The target is the Fe2OG dioxygenase domain of gibberellin 3-beta-dioxygenase 2-3 from Triticum aestivum.

Target sequence: MTATMHLNWYPKCPDPKRALGLIAHTDSGFFTFVLQSLVPGLQLFRHGPDRWVTVPAVPGAMVVNVGDLFQILTNGRFHSVYHRAVVNRESDRISLGYFLGP

Starting minibinder sequence: DDEEELLEAKKKFRKAVKEFEAELESAPDSKARAKAFQALFEVLDELAKAFLKAMPESDYGFEDDDGDVEFVFLIDLTDDLPIKIITIED

In silico complex, binder last:
């Protein structure tokens, strides 16, 4: 198995509705472990209502996103997460992603 | 048992985060910072592997009760409790 680490910096933006920090995608591996600052910005797409929802920025918590390979491994029992990063007007946001793959 | 191994991996990672914060705060140069990150990632890798091993057999499985399960796992590093699933809401 391999692992890749990404450090992301999302500067504050005067018009956050017109910009994305990172365009929407799924991750190809098993899991992505996300350590983020206390500034929310990770959003997941909910397919039922077809809208974006924000993952709460819980102090002292690490988020785990399910990837494409884990969906396959589990025969669809766990769904790969379509997600994006947004910016905000008031604060820079930093996140660290740890991607676990084959 | 895989869930016990996952809980122990979480506890180990929780300790590693505290050590990482201390090492990063006192780091004199970029080499020391890189060493601190490397130590943290080694323990994160152990946690990630324990997670991969435990989750397919967990009770979290939704039956295909209407197909759509949109959630993330939350690893709360402030306690020694099991990992939580959160349902993402509006």
């Amino acid at each position: 198995m391999t692992a890749t680490m990404h450090l992301n910096w999302y500067p504050k933006c005067p018009d956050p509705k017109r910009a994305l920090g990172l365009i929407a995608h799924t991750d190809s591996g098993f899991f992505t472990f996300v350590l983020q600052s206390l500034v929310p910005g990770l959003q997941l797409f909910r397919h039922g209502p077809d809208r974006w929802v924000t993952v709460p920025a819980v102090p002292g918590a690490m988020v785990v996103n399910v990837g494409d390979l884990f969906q396959i491994l589990t025969n669809g029992r766990f769904h790969s997460v379509y997600h994006r990063a947004v910016v905000n007007r008031e604060s820079d946001r930093i996140s660290l992603g740890y991607f676990l793959g084959p | 048992d895989d869930e016990e191994e996952l809980l122990e991996a979480k506890k180990k990672f929780r300790k590693a985060v505290k050590e990482f914060e201390a090492e990063l705060e006192s780091a004199p140069d970029s080499k020391a910072r890189a060493k601190a990150f490397q130590a943290l990632f080694e323990v994160l890798d152990e946690l990630a592997k324990a997670f991969l091993k435990a989750m397919p057999e967990s009770d979290y499985g939704f039956e295909d009760d209407d197909g759509d399960v949109e959630f993330v796992f939350l690893i709360d590093l402030t306690d020694d409790l099991p990992i939580k699933i959160i349902t993402i809401e509006d």

All structures and binding outcomes here are computational predictions, and none has been measured.

## Mutant 1: A48->Y

A48->Y is predicted to be a large loss for binding. A48, in binder helix 2, rests against target F33, whereas the tyrosine mutant has no reliable docked structure. The space probably suits only a small side chain. The starting design remains the current lead.

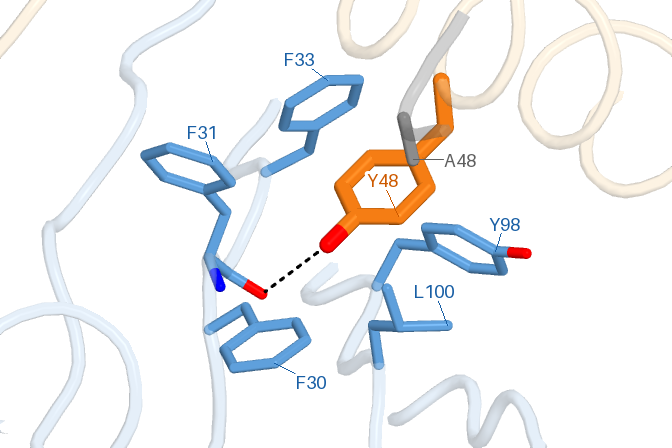
A48->Y near target F30, F31, F33, Y98 and L100, with the old side chain gray, the new one orange and target residues blue. Here and below, any dashes link polar atoms that lie close in one sampled model; the description keeps to bonds found in a majority of the models.

## Mutant 2: D59->T

For the loop swap D59->T, predicted binding worsens sharply. The aspartate only grazes target R77, and the mutant cannot be placed with confidence. So light a contact explains little, although the negative charge may complement the arginine.

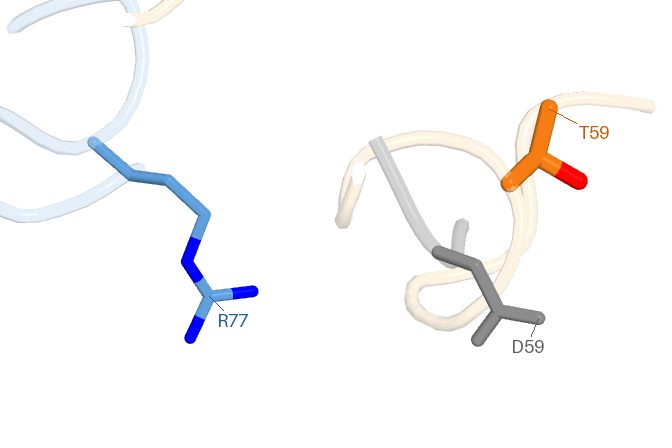
D59->T beside target R77.

## Mutant 3: F13->W

Compared with the current lead, the binder carrying F13->W shows a loss of predicted affinity. F13 reaches from helix 1 to target M62. With tryptophan the binding mode is uncertain, perhaps because the larger ring fits poorly.

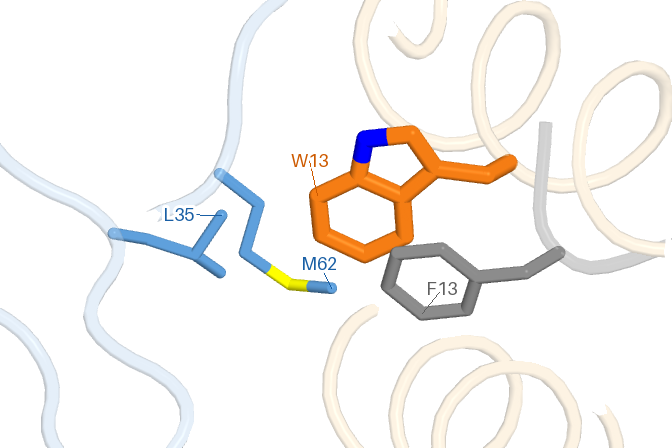
F13->W near target L35 and M62.

## Mutant 4: S58->E

S58->E is a major loss for modelled binding. This loop serine hydrogen-bonds to target R77 through its backbone, and the glutamate mutant yields no dependable complex. Although glutamate could in principle pair with arginine, it may disturb the loop shape that permits the bond.

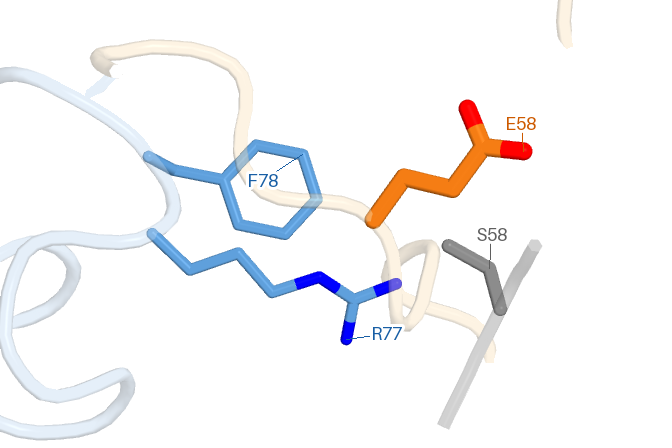
S58->E, overlaid on the earlier design's pose, near target R77 and F78.

## Mutant 5: F73->Y

With F73->Y, computed binding worsens greatly. F73, in strand 1, pairs its backbone with target V64 and lays its ring against target V64, V66 and F78. The mutant's placement is unresolved; a hydroxyl is plausibly costly in this nonpolar patch.

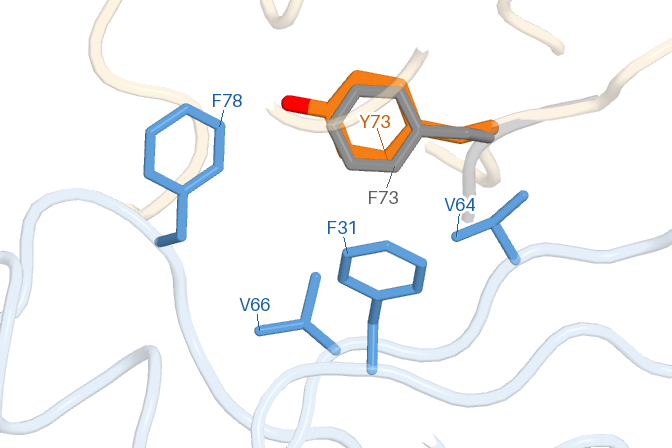
F73->Y among target F31, V64, V66 and F78.

## Mutant 6: V72->A

Relative to the current lead, V72->A brings a steep drop in predicted affinity. The strand 1 valine contacts target L44 and V63, while the mutant docks unconvincingly. Alanine offers less hydrophobic surface and favors strands less, and either could matter.

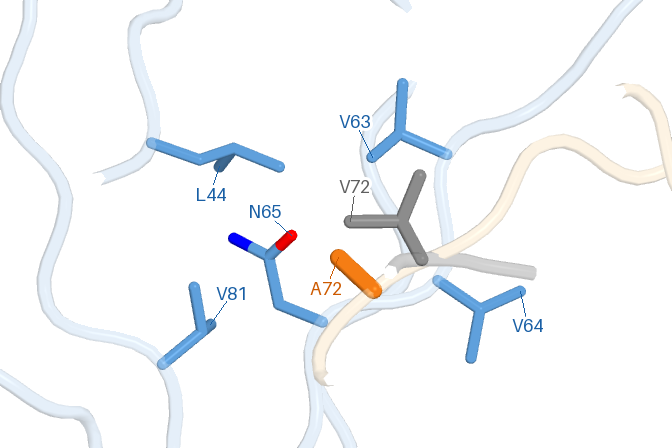
V72->A near target L44, V63, V64, N65 and V81.

## Mutant 7: Y60->R

Y60->R is a predicted loss for binding. The loop tyrosine leans on target F78, and no trustworthy arrangement emerges with arginine. The swap likely sacrifices aromatic packing while bringing positive charge close to target R77.

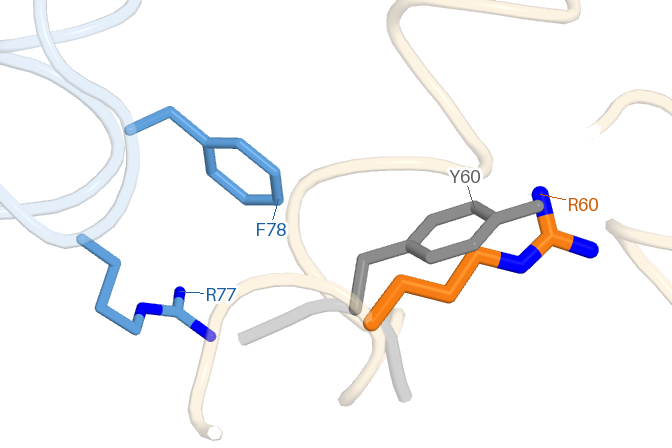
Y60->R beside target R77 and F78.

## Mutant 8: L44->A

When the binder takes L44->A, modelled binding worsens substantially. This helix 2 leucine nestles against target F33, M62 and Y98. The alanine mutant lacks a well-defined complex, consistent with a gap opening in a hydrophobic cluster.

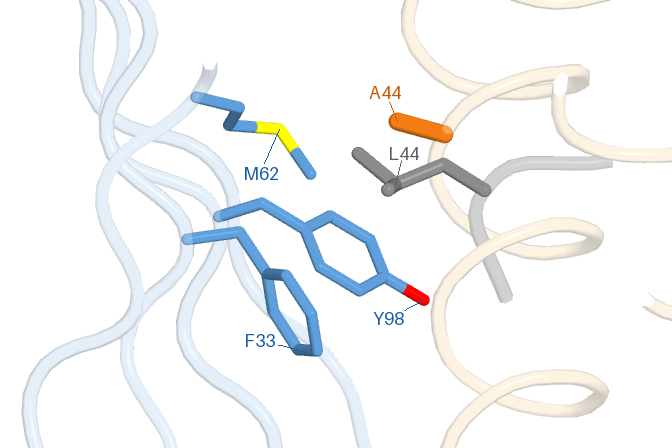
Binder swap L44->A near target F33, M62 and Y98.

## Mutant 9: L77->R

Against the current lead, the binder with L77->R shows much lower computed affinity. L77, in the loop after strand 1, touches target G60 and shares a backbone hydrogen bond with it. The mutant's position is uncertain, and a long, charged side chain may be ill suited to so close an approach.

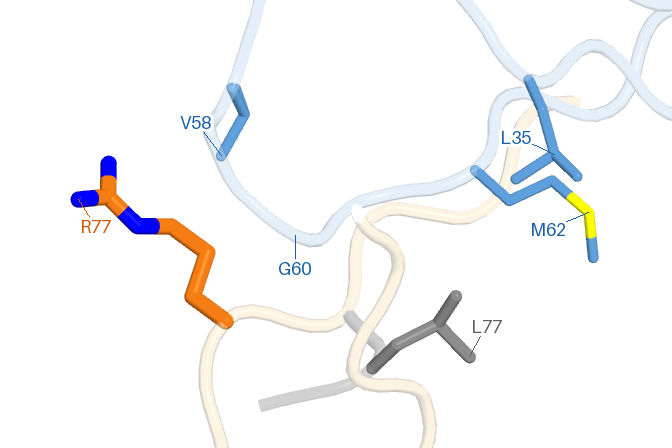
Binder swap L77->R, overlaid on the earlier pose, near target L35, V58, G60 and M62.

## Mutant 10: K49->V

K49->V is expected to be a heavy loss for binding. K49 lies along target M1 from helix 2, and the mutant has no credible docking. Valine may be too short to keep that contact, and its branching is less favorable in a helix.

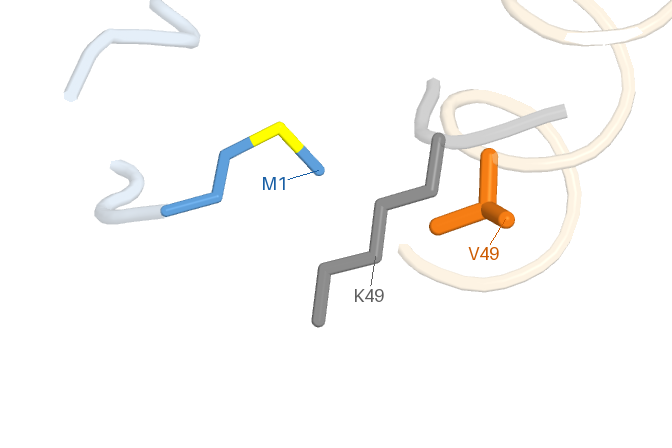
K49->V beside target M1.

## Mutant 11: E89->D

For E89->D, predicted binding worsens. E89, near the binder's C-terminus, only brushes target R46 and V53, and the mutant cannot be positioned reliably. The charge is unchanged, and these marginal contacts do not explain the result.

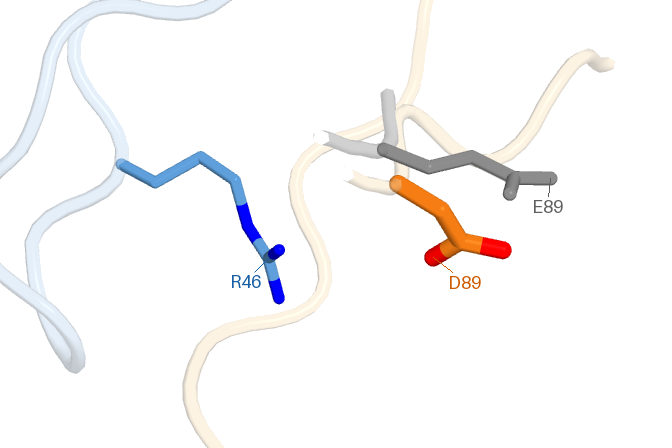
E89->D beside target R46.

## Mutant 12: L74->Y

Compared with the current lead, the binder carrying L74->Y shows a large gain in predicted affinity. In strand 1, leucine packs against target A61. Tyrosine keeps that contact, extends over target V58, M62 and V63, and hydrogen-bonds to the backbone of target P56. The ring appears to cover surface that leucine leaves unused, with a partner available for its hydroxyl.

Elsewhere, binder L47 gains contact with target F33 and binder A48 with target F31, while binder M55 shifts from target F31 to F78. Binder F41 loses target L96, and binder E70 stops packing against target H47. This mutant becomes the current lead.

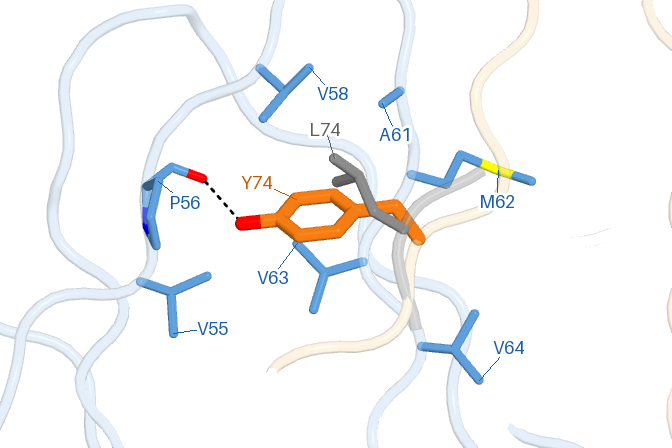
L74->Y among target V55, P56, V58, A61, M62, V63 and V64.

## Mutant 13: I86->R

I86->R is a large loss for computed binding. The strand 2 isoleucine skims target P56 and V58, and the mutant gives no reliable complex. Those contacts hardly account for the effect; the isoleucine may instead support the binder's own fold. The current lead keeps L74->Y alone.

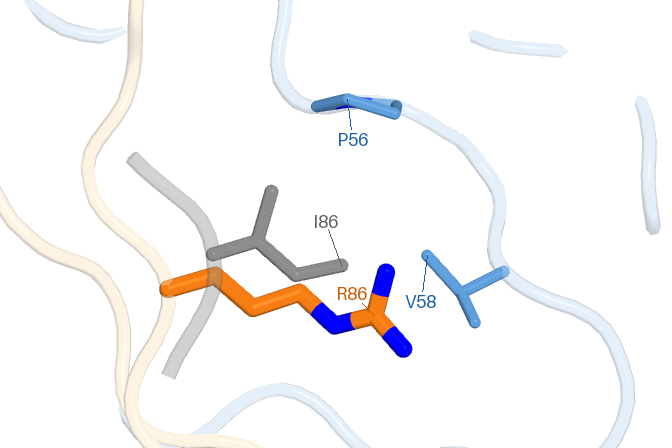
I86->R near target P56 and V58.

## Mutant 14: F73->M

With F73->M, predicted binding improves. Methionine preserves the backbone pairing with target V64 and the packing against target V64 and F78, but gives up target V66. Binder D90 also gains a backbone hydrogen bond to target R51. Given the tyrosine result, a flexible nonpolar chain may settle here more easily than a rigid ring. The swap joins L74->Y in the current lead.

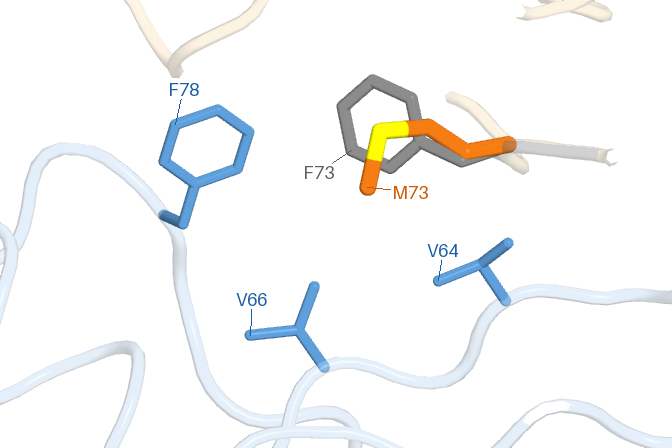
F73->M near target V64, V66 and F78.

## Mutant 15: A48->Y

Introduced into the current lead, A48->Y causes a severe loss of modelled affinity. The alanine now sits against target F31, F33 and Y98, and the tyrosine mutant again has no dependable placement. Both results suggest that these aromatic residues leave no room for another ring.

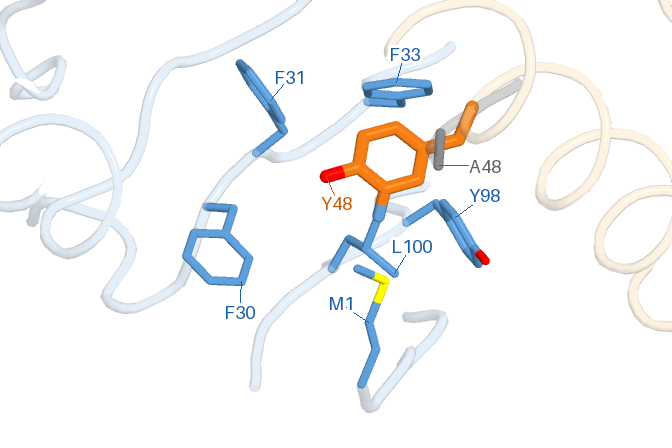
A48->Y among target M1, F30, F31, F33, Y98 and L100.

## Mutant 16: D45->H

D45->H is a major predicted loss for binding. The helix 2 aspartate hydrogen-bonds to target Y98, whereas the histidine mutant's binding mode is unresolved. A carboxylate is a good acceptor for a tyrosine hydroxyl, and the bulkier imidazole probably cannot reproduce its geometry.

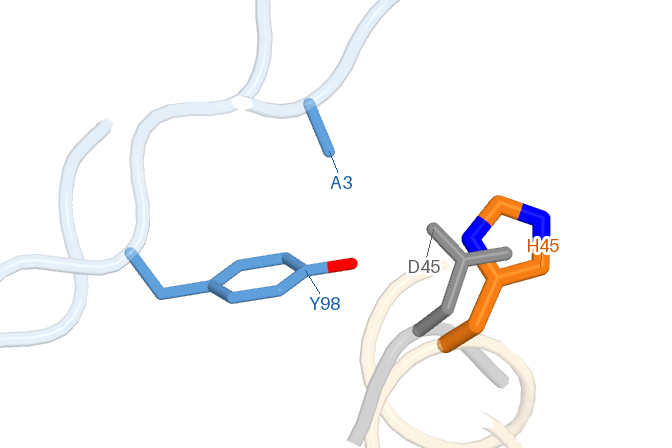
D45->H, overlaid on the earlier pose, near target A3 and Y98.

## Mutant 17: E70->I

For E70->I, computed binding worsens sharply. In the current lead this loop glutamate makes only glancing contact with target R46, and the mutant docks without confidence. Removing negative charge near the arginine may contribute, but the contacts leave the cause open.

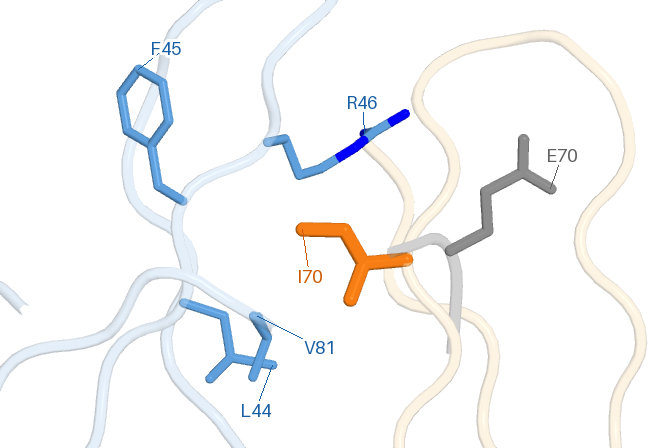
E70->I near target L44, F45, R46 and V81.

## Mutant 18: D59->Y

Relative to the current lead, the binder carrying D59->Y shows far weaker predicted affinity. The aspartate's faint contact with target R77 gives way to an equally faint one with target F78. Binder P56, S58 and F62 all lose their backbone hydrogen bonds to target R77. Since threonine also fares badly, aspartate may hold this loop in place through its charge or shape.

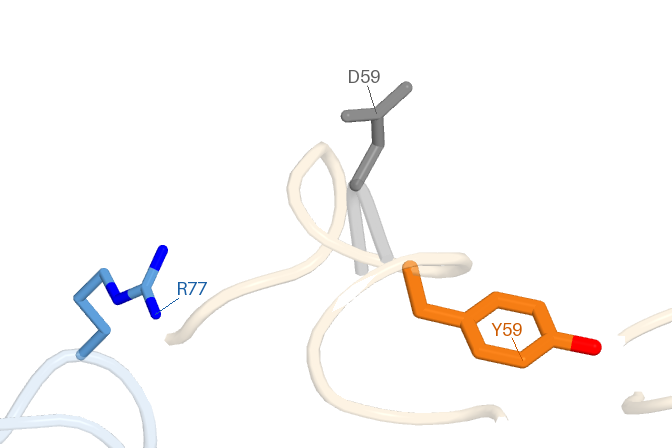
D59->Y beside target R77.

## Mutant 19: D68->Q

D68->Q is a large loss for modelled binding. The loop aspartate packs against target R46 and H47, forms a salt bridge with R46, and hydrogen-bonds to the backbone of target H47 and G48. Glutamine merely grazes H47, probably because it is neutral and too long for this network.

Binder M55 and L77 gain packing against target F31 and G60, respectively, while binder A48, P56 and Y60 lose it with target F31, T74 and F78. The swap is not kept.

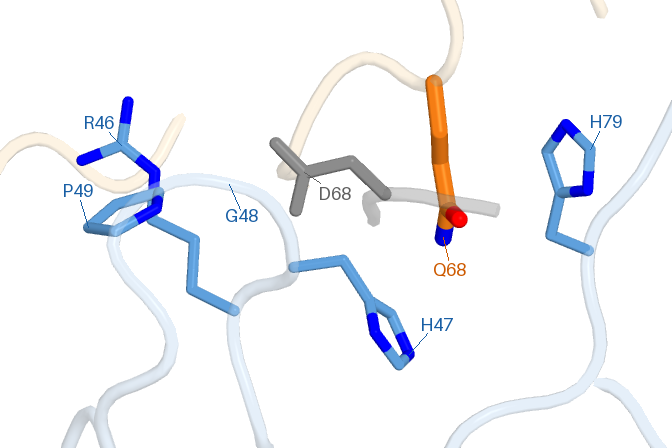
D68->Q near target R46, H47, G48, P49 and H79.

## What the predictions favor

The best design carries L74->Y and F73->M. Its interface is modelled with confidence, and its predicted binding is far better than that of the starting design.

Final sequence: DDEEELLEAKKKFRKAVKEFEAELESAPDSKARAKAFQALFEVLDELAKAFLKAMPESDYGFEDDDGDVEFVMYIDLTDDLPIKIITIED

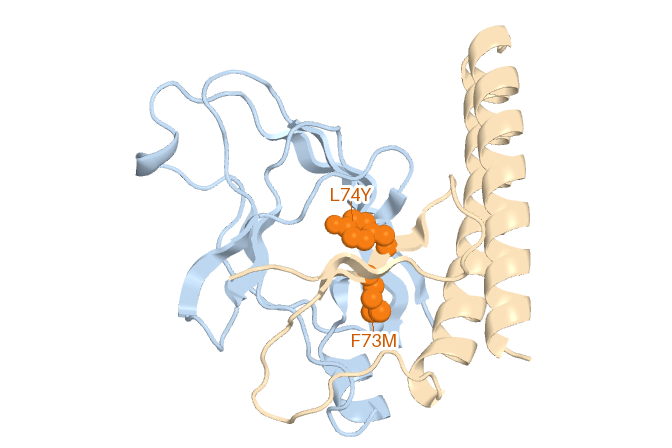
The final complex, with the target pale blue, the binder pale orange and side chains that differ from the start as orange spheres.

The predictions favor a binder strand paired with the backbone of target M62 and V64. On that strand, tyrosine at 74 covers target V58 and A61 through V63 and hydrogen-bonds to P56. Position 73 does best with methionine among the residues tried, and position 72 prefers valine to alanine.

Binder helix 2 meets the hydrophobic face around target F31, F33, F70 and Y98. The models favor leucine at 44, a small residue at 48, aspartate at 45 for target Y98, and lysine at 49 along target M1. Binder F51, L52 and I75 also make extensive nonpolar contacts but were not varied.

The loops supply polar anchors. Binder D68 engages target R46 and the adjoining backbone, while the loop containing binder S58, D59 and Y60 holds target R77 and F78. Swaps predicted to weaken binding, and best avoided, include larger rings at binder positions 13 and 48, tyrosine at 73, arginine at 60, 77 or 86, and glutamate at 58. The predictions also favor retaining binder D59, E70 and E89, even though their contacts looked marginal when they were swapped.